The starting design is a nanobody modelled against an HTH rpiR-type domain-containing protein from Enterococcus, possibly just one domain of it. Its CDR1 and CDR2 loops rest on target helices, while CDR3 reaches toward a neighbouring loop.

Target sequence: MIFQQLEDITKFTFQEQAIAQFITEHPDRLIDLSAKDLANKSFTSPATVVRFCKKLGFKGYPDFQLKYVKEYTKKYERKNLLLSPDLSSIEVSSYVSAVYADTIQETKDLLNKDTLNRVINLLCHAPKIDFYASDINFPRVQSACLKLNNLNIHAQAFNSLNEFYISSSGAANAISFVISHSGKNQTMIDIAYKLRKSNRKTIAITSFLEKDLSLVCNESFYLYFSSNESFSAIQYGLSLEYILDTIYSCLVLKKSK

Starting design: EVQLVESGGGVVQPGGSLRLSCAASGFTFSKNRMYWYRQAAGIERELIASIYPDDFAVYVDSVKGRFTISRDNSENTMYLQMNSLRAEDTGLYYCAKSGSSSSSYNPGHDSYYYWGQGTLVTVSS

Backbone model:
Amino acid sequence: MIFQQLEDITKFTFQEQAIAQFITEHPDRLIDLSAKDLANKSFTSPATVVRFCKKLGFKGYPDFQLKYVKEYTKKYERKNLLLSPDLSSIEVSSYVSAVYADTIQETKDLLNKDTLNRVINLLCHAPKIDFYASDINFPRVQSACLKLNNLNIHAQAFNSLNEFYISSSGAANAISFVISHSGKNQTMIDIAYKLRKSNRKTIAITSFLEKDLSLVCNESFYLYFSSNESFSAIQYGLSLEYILDTIYSCLVLKKSK
Amino acid sequence: EVQLVESGGGVVQPGGSLRLSCAASGFTFSKNRMYWYRQAAGIERELIASIYPDDFAVYVDSVKGRFTISRDNSENTMYLQMNSLRAEDTGLYYCAKSGSSSSSYNPGHDSYYYWGQGTLVTVSS
Repeated sequence: MIFQQLEDITKFTFQEQAIAQFITEHPDRLIDLSAKDLANKSFTSPATVVRFCKKLGFKGYPDFQLKYVKEYTKKYERKNLLLSPDLSSIEVSSYVSAVYADTIQETKDLLNKDTLNRVINLLCHAPKIDFYASDINFPRVQSACLKLNNLNIHAQAFNSLNEFYISSSGAANAISFVISHSGKNQTMIDIAYKLRKSNRKTIAITSFLEKDLSLVCNESFYLYFSSNESFSAIQYGLSLEYILDTIYSCLVLKKSK
Repeated sequence: EVQLVESGGGVVQPGGSLRLSCAASGFTFSKNRMYWYRQAAGIERELIASIYPDDFAVYVDSVKGRFTISRDNSENTMYLQMNSLRAEDTGLYYCAKSGSSSSSYNPGHDSYYYWGQGTLVTVSS
């Protein structure tokens, strides 16, 4: 990504750093600047600007400018999307698409490689997988169970505390997921605590900001949500599906071998 | 009426110790999870430790090994023993409990929390 390349100043000469700094400080100005204009603004030469663009892997300044403007427009559009009563239905669908892309990327950025590897290893050796979720999360984990069952993996979903089941010897080696968007659902925290007392391996799927559920569980995956409550229902659900589908897809690959 | 009253805050040198208390009333203390939160200037409250009715305790990494949460169900009182205090431990310390679950609307049930007024801990040389 061009913005990430501009941040890595260790590969730039002093003059190239001046060009990169000007672009970073004035991200919207490149649209209207020639190579000569950029050189003047950064106190360099047009030849230096062209070499800078080639160093970044572009054919020259026009190629760099075009791709920079495309990436800037996409980044700005995603960050500053607004709903308005004047939007057409197709414009609303484009807005929802941008919210989806943002949610997937942010959830992916919260995934810890080592956590994912440890969890997949646990699941590959587990005789069964249990999911605990309430409300709208319950149908989502039921759908995940159906997908896992099609891989011949024993999986089931619970929407309530069942202490008798949790303490049963027949379920002693189950790997258990506990889902709470906020991390504050007291029923889910009680379930995680009871699982912990019964020496069950537990995995939270929960908020990064609230530690209550994650502190009781052995492992955690984190959901993305923004402060914009208008989209929290969409973002939360998609974030959860992304994590569940990532786990499912990892198990598909493991079972195909 | 749920009431939570913290005490035991004060000024202490780095490396020192303090013991905070939380007197609780208006609910069945022995059946409830209890929490310590702290708030440094300009930052939102953060969970630091919680304790279950059977004394099972969990801690965030920044205080693990230095702080000990405990409870006395006969006195309806929770404690936080803070050892090896650091400058970054300075803040307002809150006792908390969760209330009933919020509505069963969209994703997850959120619980309303009851808070004490806080007790100030200052770690300075």

All structures and binding changes here are computed predictions, not experimental observations.

In the binder's CDR2, Tyr52, Asp54 and Phe56 gather around target Tyr193, and Asp54 forms a salt bridge with target Lys197. Binder Val58 lies against target Leu215. In CDR1, Arg33 pairs with target Asp190, and Tyr35 hydrogen-bonds to target Asp212. From CDR3, Ser98, Asp110 and Ser111 hydrogen-bond to the target's Gln186, Ser182 and Lys184 backbone, respectively. Every swap below is in the binder, and each variant is built from and compared with the best design so far.

With p.Val58Tyr + p.Ser111Asp, predicted binding is much weaker. Val58 fits against target Leu215, where a tyrosine may be too bulky. Ser111 bonds to the backbone of target Lys184, and aspartate cannot donate a hydrogen bond as serine can. The variant has no reliable placement on the target, so either explanation is tentative.

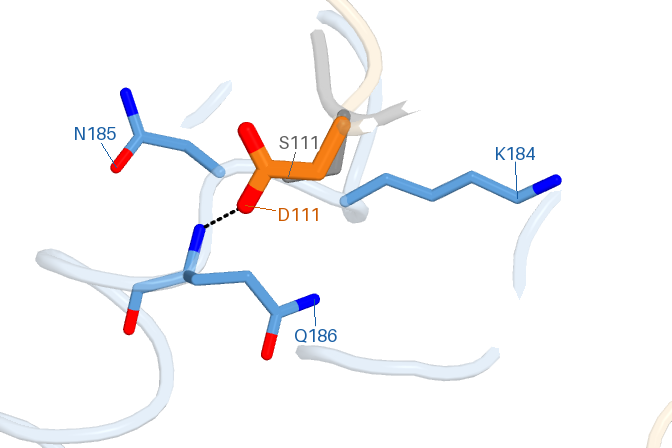
The p.Ser111Asp swap beside target Lys184, Asn185 and Gln186, with the old side chain gray, the new one orange and target residues blue. The close-ups each come from a single predicted structure, whose polar contacts are dashed; the description keeps to bonds found in a majority of the models.

The variant p.Arg33Tyr + p.Tyr52Val is expected to be a much weaker binder. It removes the charge that pairs with target Asp190 and shrinks the ring lying against target Tyr193 and Val216. Either loss could matter, but the model cannot settle on how this variant sits.

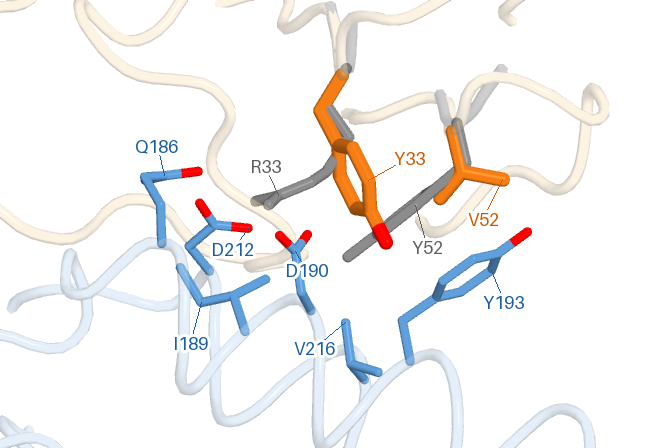
The swaps p.Arg33Tyr + p.Tyr52Val laid onto the earlier pose, near target Asp190, Tyr193 and Val216.

For p.Tyr35Lys + p.Asp110Leu, computed binding goes down. Lys35 makes a salt bridge to target Asp212 in place of tyrosine's hydrogen bond, while Leu110 gives up the bond to target Ser182 and only grazes target Lys184. The binder shifts, breaking its Arg33 salt bridge and Ser111 hydrogen bond. The new charge pair apparently cannot repay these losses.

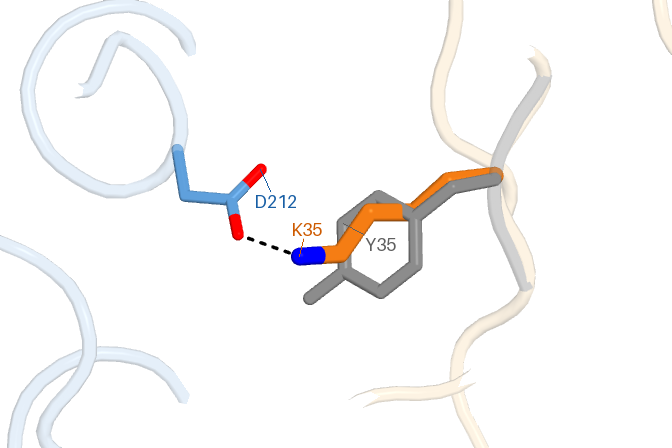
The p.Tyr35Lys swap at target Asp212, with the old binder laid onto the new pose.

Combining p.Asp54Ile + p.Asp110Leu makes predicted affinity far lower. Asp54 normally bonds to target Tyr193 and Lys197, and Asp110 to target Ser182. Hydrocarbon side chains can make none of these polar links, which may be why no dependable complex emerges.

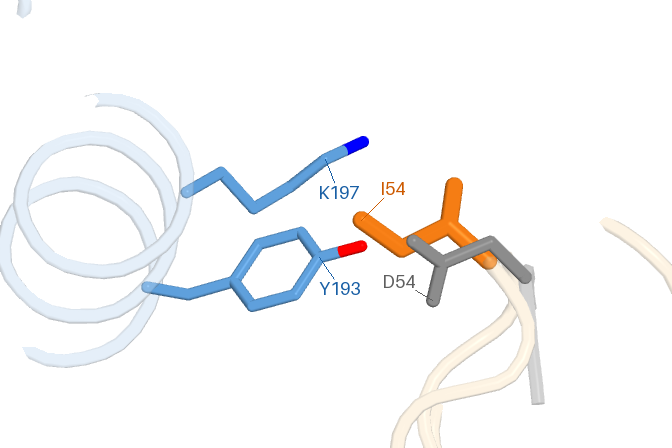
The p.Asp54Ile swap laid onto the earlier pose, beside target Tyr193 and Lys197.

After p.Ser104Arg + p.Gly108Leu, computed binding is essentially unchanged. Arg104 turns a glancing contact with target Asp135 into a salt bridge, and Leu108 reaches target Phe225, where glycine had no lasting partner. Both look useful, so the contacts do not explain the lack of gain. Neither swap is kept.

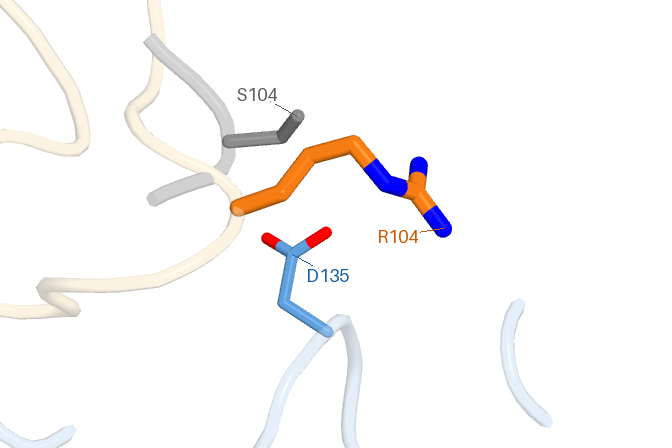
The p.Ser104Arg swap next to target Asp135.

Predicted binding is far weaker with p.Ser50Lys + p.Gly99Gln. Ser50 only brushes target Asp212, as Gly99 does target Gln186. Longer side chains might seem able to reach these partners, yet the variant finds no convincing position. Perhaps space is tight, or CDR3 needs glycine's flexibility. The starting design remains the best so far.

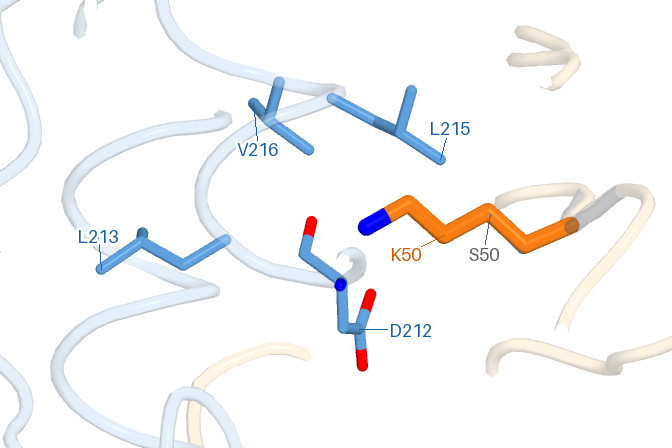
The p.Ser50Lys swap laid onto the earlier pose, near target Asp212, Leu213, Leu215 and Val216.

With p.Tyr52Trp + p.Ser100Tyr + p.Ser101Glu + p.Tyr105Trp, predicted affinity is higher. Trp52 keeps the contacts with target Tyr193 and Val216, using a broader ring. Unlike the serine before it, Tyr100 settles against target Gln186, Thr187 and Asp190, hydrogen-bonding to the last. Glu101 and Trp105 make no persistent contact.

The binder also shifts: its Gly108 backbone bonds to target Asn185, and its Arg33 leaves target Gln186, Ile189 and Asp190, pairing instead with target Asp212. The rings at 52 and 100 are plausible contributors, though no swap is tested alone. All four are carried forward.

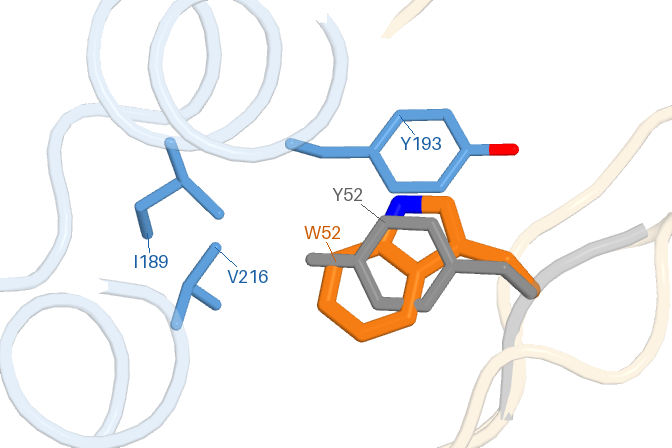
The p.Tyr52Trp swap by target Ile189, Tyr193 and Val216, with the old binder laid onto the new pose.

Computed binding drops sharply for p.Trp52Tyr + p.Val58Ala + p.Tyr100Ser + p.Ser103Gly. This undoes the ring changes at 52 and 100 and trims the side chain touching target Leu215, while Ser103 has no stable contact to lose. Reduced packing is a reasonable guess, although the variant's placement is too uncertain to confirm it.

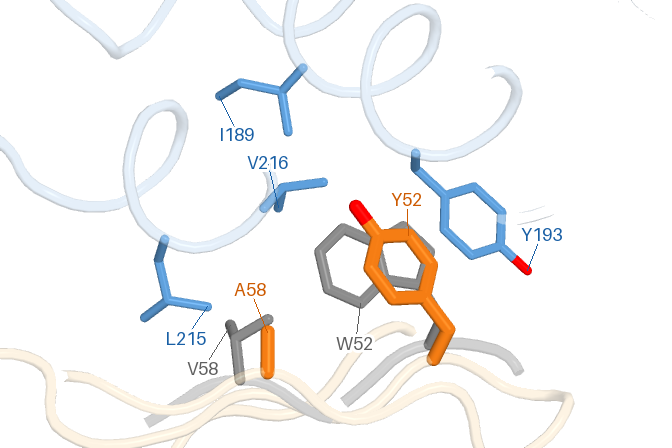
The swaps p.Trp52Tyr + p.Val58Ala with target Ile189, Tyr193, Leu215 and Val216.

A design carrying p.Arg33Asn + p.Asn106Val + p.Pro107Gln + p.Asp110Gly is expected to bind much more weakly. Asn33 hydrogen-bonds to target Asp190 but forfeits the salt bridge to target Asp212. Gly110 loses aspartate's bonds to target Ser182 and the target Asn185 backbone, and positions 106 and 107 lose their faint contacts. The binder moves and gains other contacts, including a bond from its Tyr37 to target Asp212, but these seem not to replace the lost polar anchors.

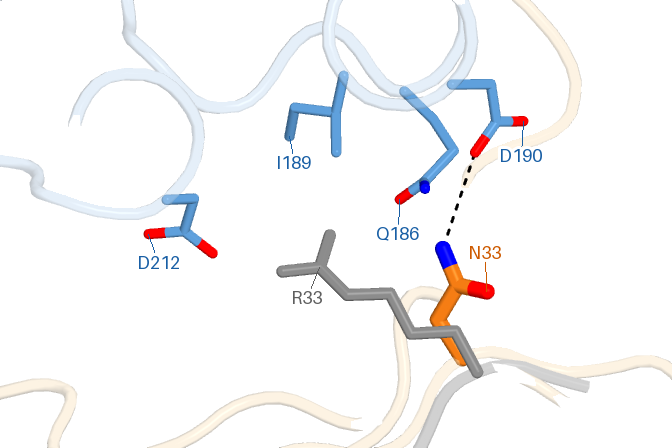
The p.Arg33Asn swap among target Gln186, Ile189, Asp190 and Asp212.

For p.Arg33Gly + p.Asp54Arg + p.Asp110Tyr + p.Ser111Val, predicted affinity is much lower. The swaps remove the partners of target Asp212, Lys197 and Ser182 together, and alter a contact with target Gln186. Arg54 would also bring a positive charge near target Lys197. Repulsion is plausible, but there is no trustworthy structure in which to check it.

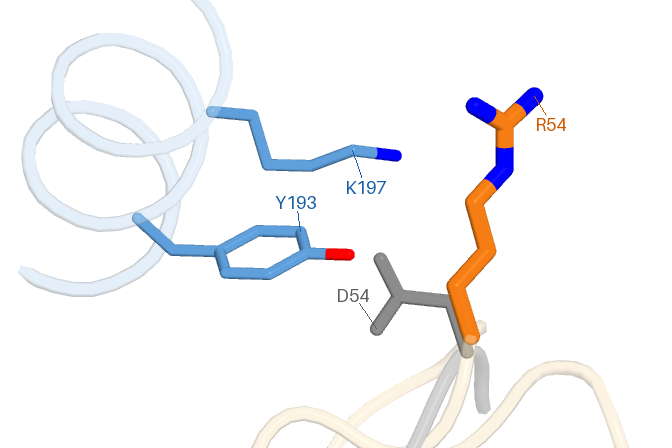
The p.Asp54Arg swap laid onto the earlier pose, facing target Tyr193 and Lys197.

With p.Ser98Thr + p.Ser103Gly, computed binding goes up. Ser98 by now only skims target Gln186, whereas threonine, with its extra methyl group, rests against it. Position 103 has no regular target contact before or after, though glycine could change how the loop bends. The gain comes despite losing the bond between binder Gly108 and target Asn185, and both swaps join the best design so far.

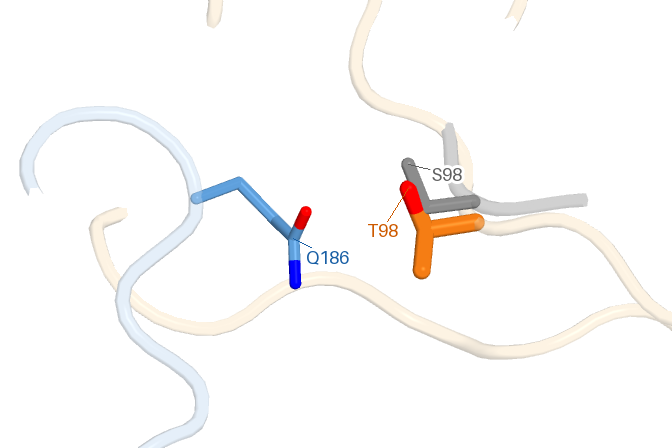
The p.Ser98Thr swap beside target Gln186.

The pair p.Val58Ser + p.His109Ser gives weaker predicted binding. Small, polar Ser58 scarcely reaches target Leu215. Ser109 loses histidine's contact with target Asn185 and a backbone-to-backbone bond with target Gln186. Binder Asp110 also lets go of target Ser182, and binder Ile43 of target Gln17, suggesting that the disturbance spreads beyond the swapped positions.

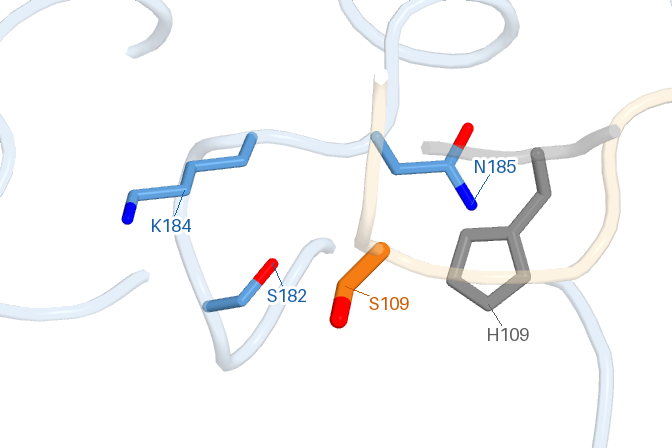
The p.His109Ser swap near target Ser182, Lys184 and Asn185, with the old binder laid onto the new pose.

Predicted affinity is far lower after p.Arg33Ile + p.Asp54Met + p.His109Ser + p.Tyr113Gln. Uncharged residues at 33 and 54 cannot keep the salt bridges to target Asp212 and Lys197. The histidine against target Asn185 goes too, along with the marginally involved Tyr113. The lost charges are likely suspects, but the model offers no firm arrangement and cannot separate the effects.

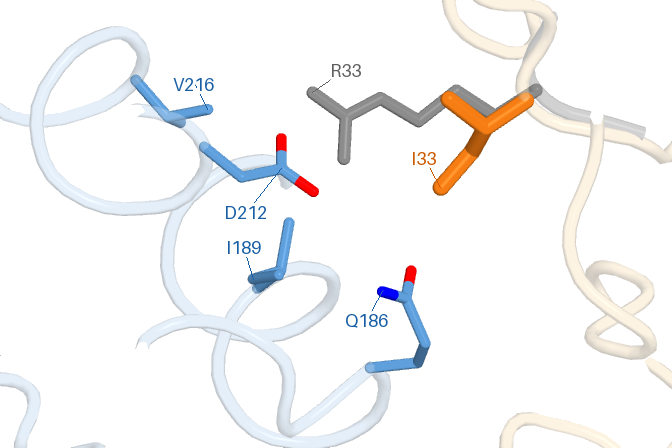
The p.Arg33Ile swap laid onto the earlier pose, with target Gln186, Ile189, Asp212 and Val216.

The variant p.Arg33Lys + p.Asn106Ser is expected to be a stronger binder. Lysine preserves the salt bridge to target Asp212 with a smaller charged tip, and binder Leu47 gains a contact with target Lys211. Neither residue at 106 holds on to the target. A subtly better fit is possible, though the contacts explain little of the gain. Both swaps are kept.

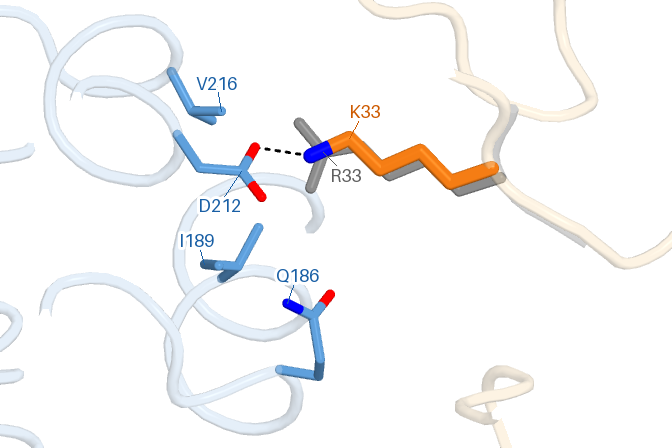
The p.Arg33Lys swap with target Gln186, Ile189, Asp212 and Val216.

With p.His109Asn + p.Ser111Asn, predicted binding stays about level. His109 touches the target only lightly at this stage, and Asn109 just brushes target Asn185. Asn111 gains a hydrogen bond to the backbone of target Lys184, while binder Asp110 loses its bond to target Ser182. These changes may cancel, and the variant is set aside.

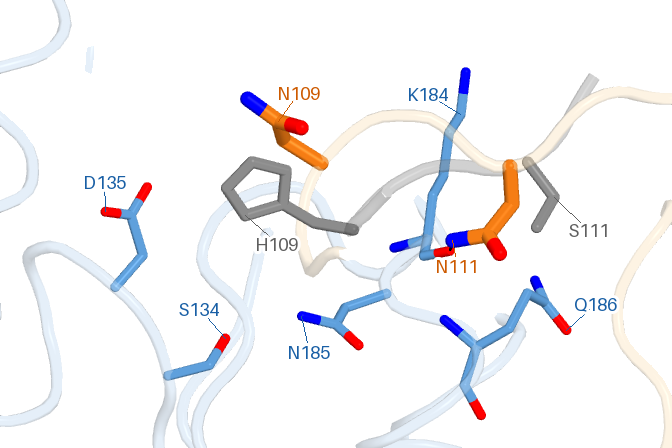
The swaps p.His109Asn + p.Ser111Asn near target Asp135, Lys184, Asn185 and Gln186.

The best design overall carries p.Arg33Lys + p.Tyr52Trp + p.Ser98Thr + p.Ser100Tyr + p.Ser101Glu + p.Ser103Gly + p.Tyr105Trp + p.Asn106Ser. Its predicted binding is much stronger than that of the starting design, and its interface is modelled with confidence.

Final design: EVQLVESGGGVVQPGGSLRLSCAASGFTFSKNKMYWYRQAAGIERELIASIWPDDFAVYVDSVKGRFTISRDNSENTMYLQMNSLRAEDTGLYYCAKTGYESGSWSPGHDSYYYWGQGTLVTVSS

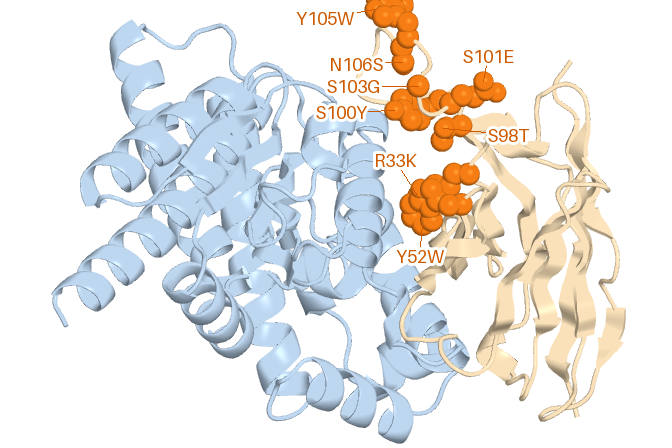
The whole final complex, with the target pale blue, the binder pale orange and side chains that differ from the start as orange spheres.

Against this target, the predictions favor aromatic packing flanked by matched charges. On the helices, that means binder Trp52 and Phe56 against target Tyr193, a compact hydrophobic residue at 58 for target Leu215, and an acid at 54 for target Lys197. Target Asp212 is served by a positive residue at binder position 33 and by Tyr35. In CDR3, the favored design has Thr98 and Tyr100 against target Gln186, hydroxyls at 100 and 102 bonding to target Asp190, and Asp110 holding target Ser182.

The predictions argue against removing the charges at binder positions 33, 54 and 110, changing the size of Val58, or enlarging 50 and 99 together. Extra contacts from 104 and 108 bring no computed benefit. Since every variant combines swaps, these preferences are better supported as a pattern than as rules for single residues.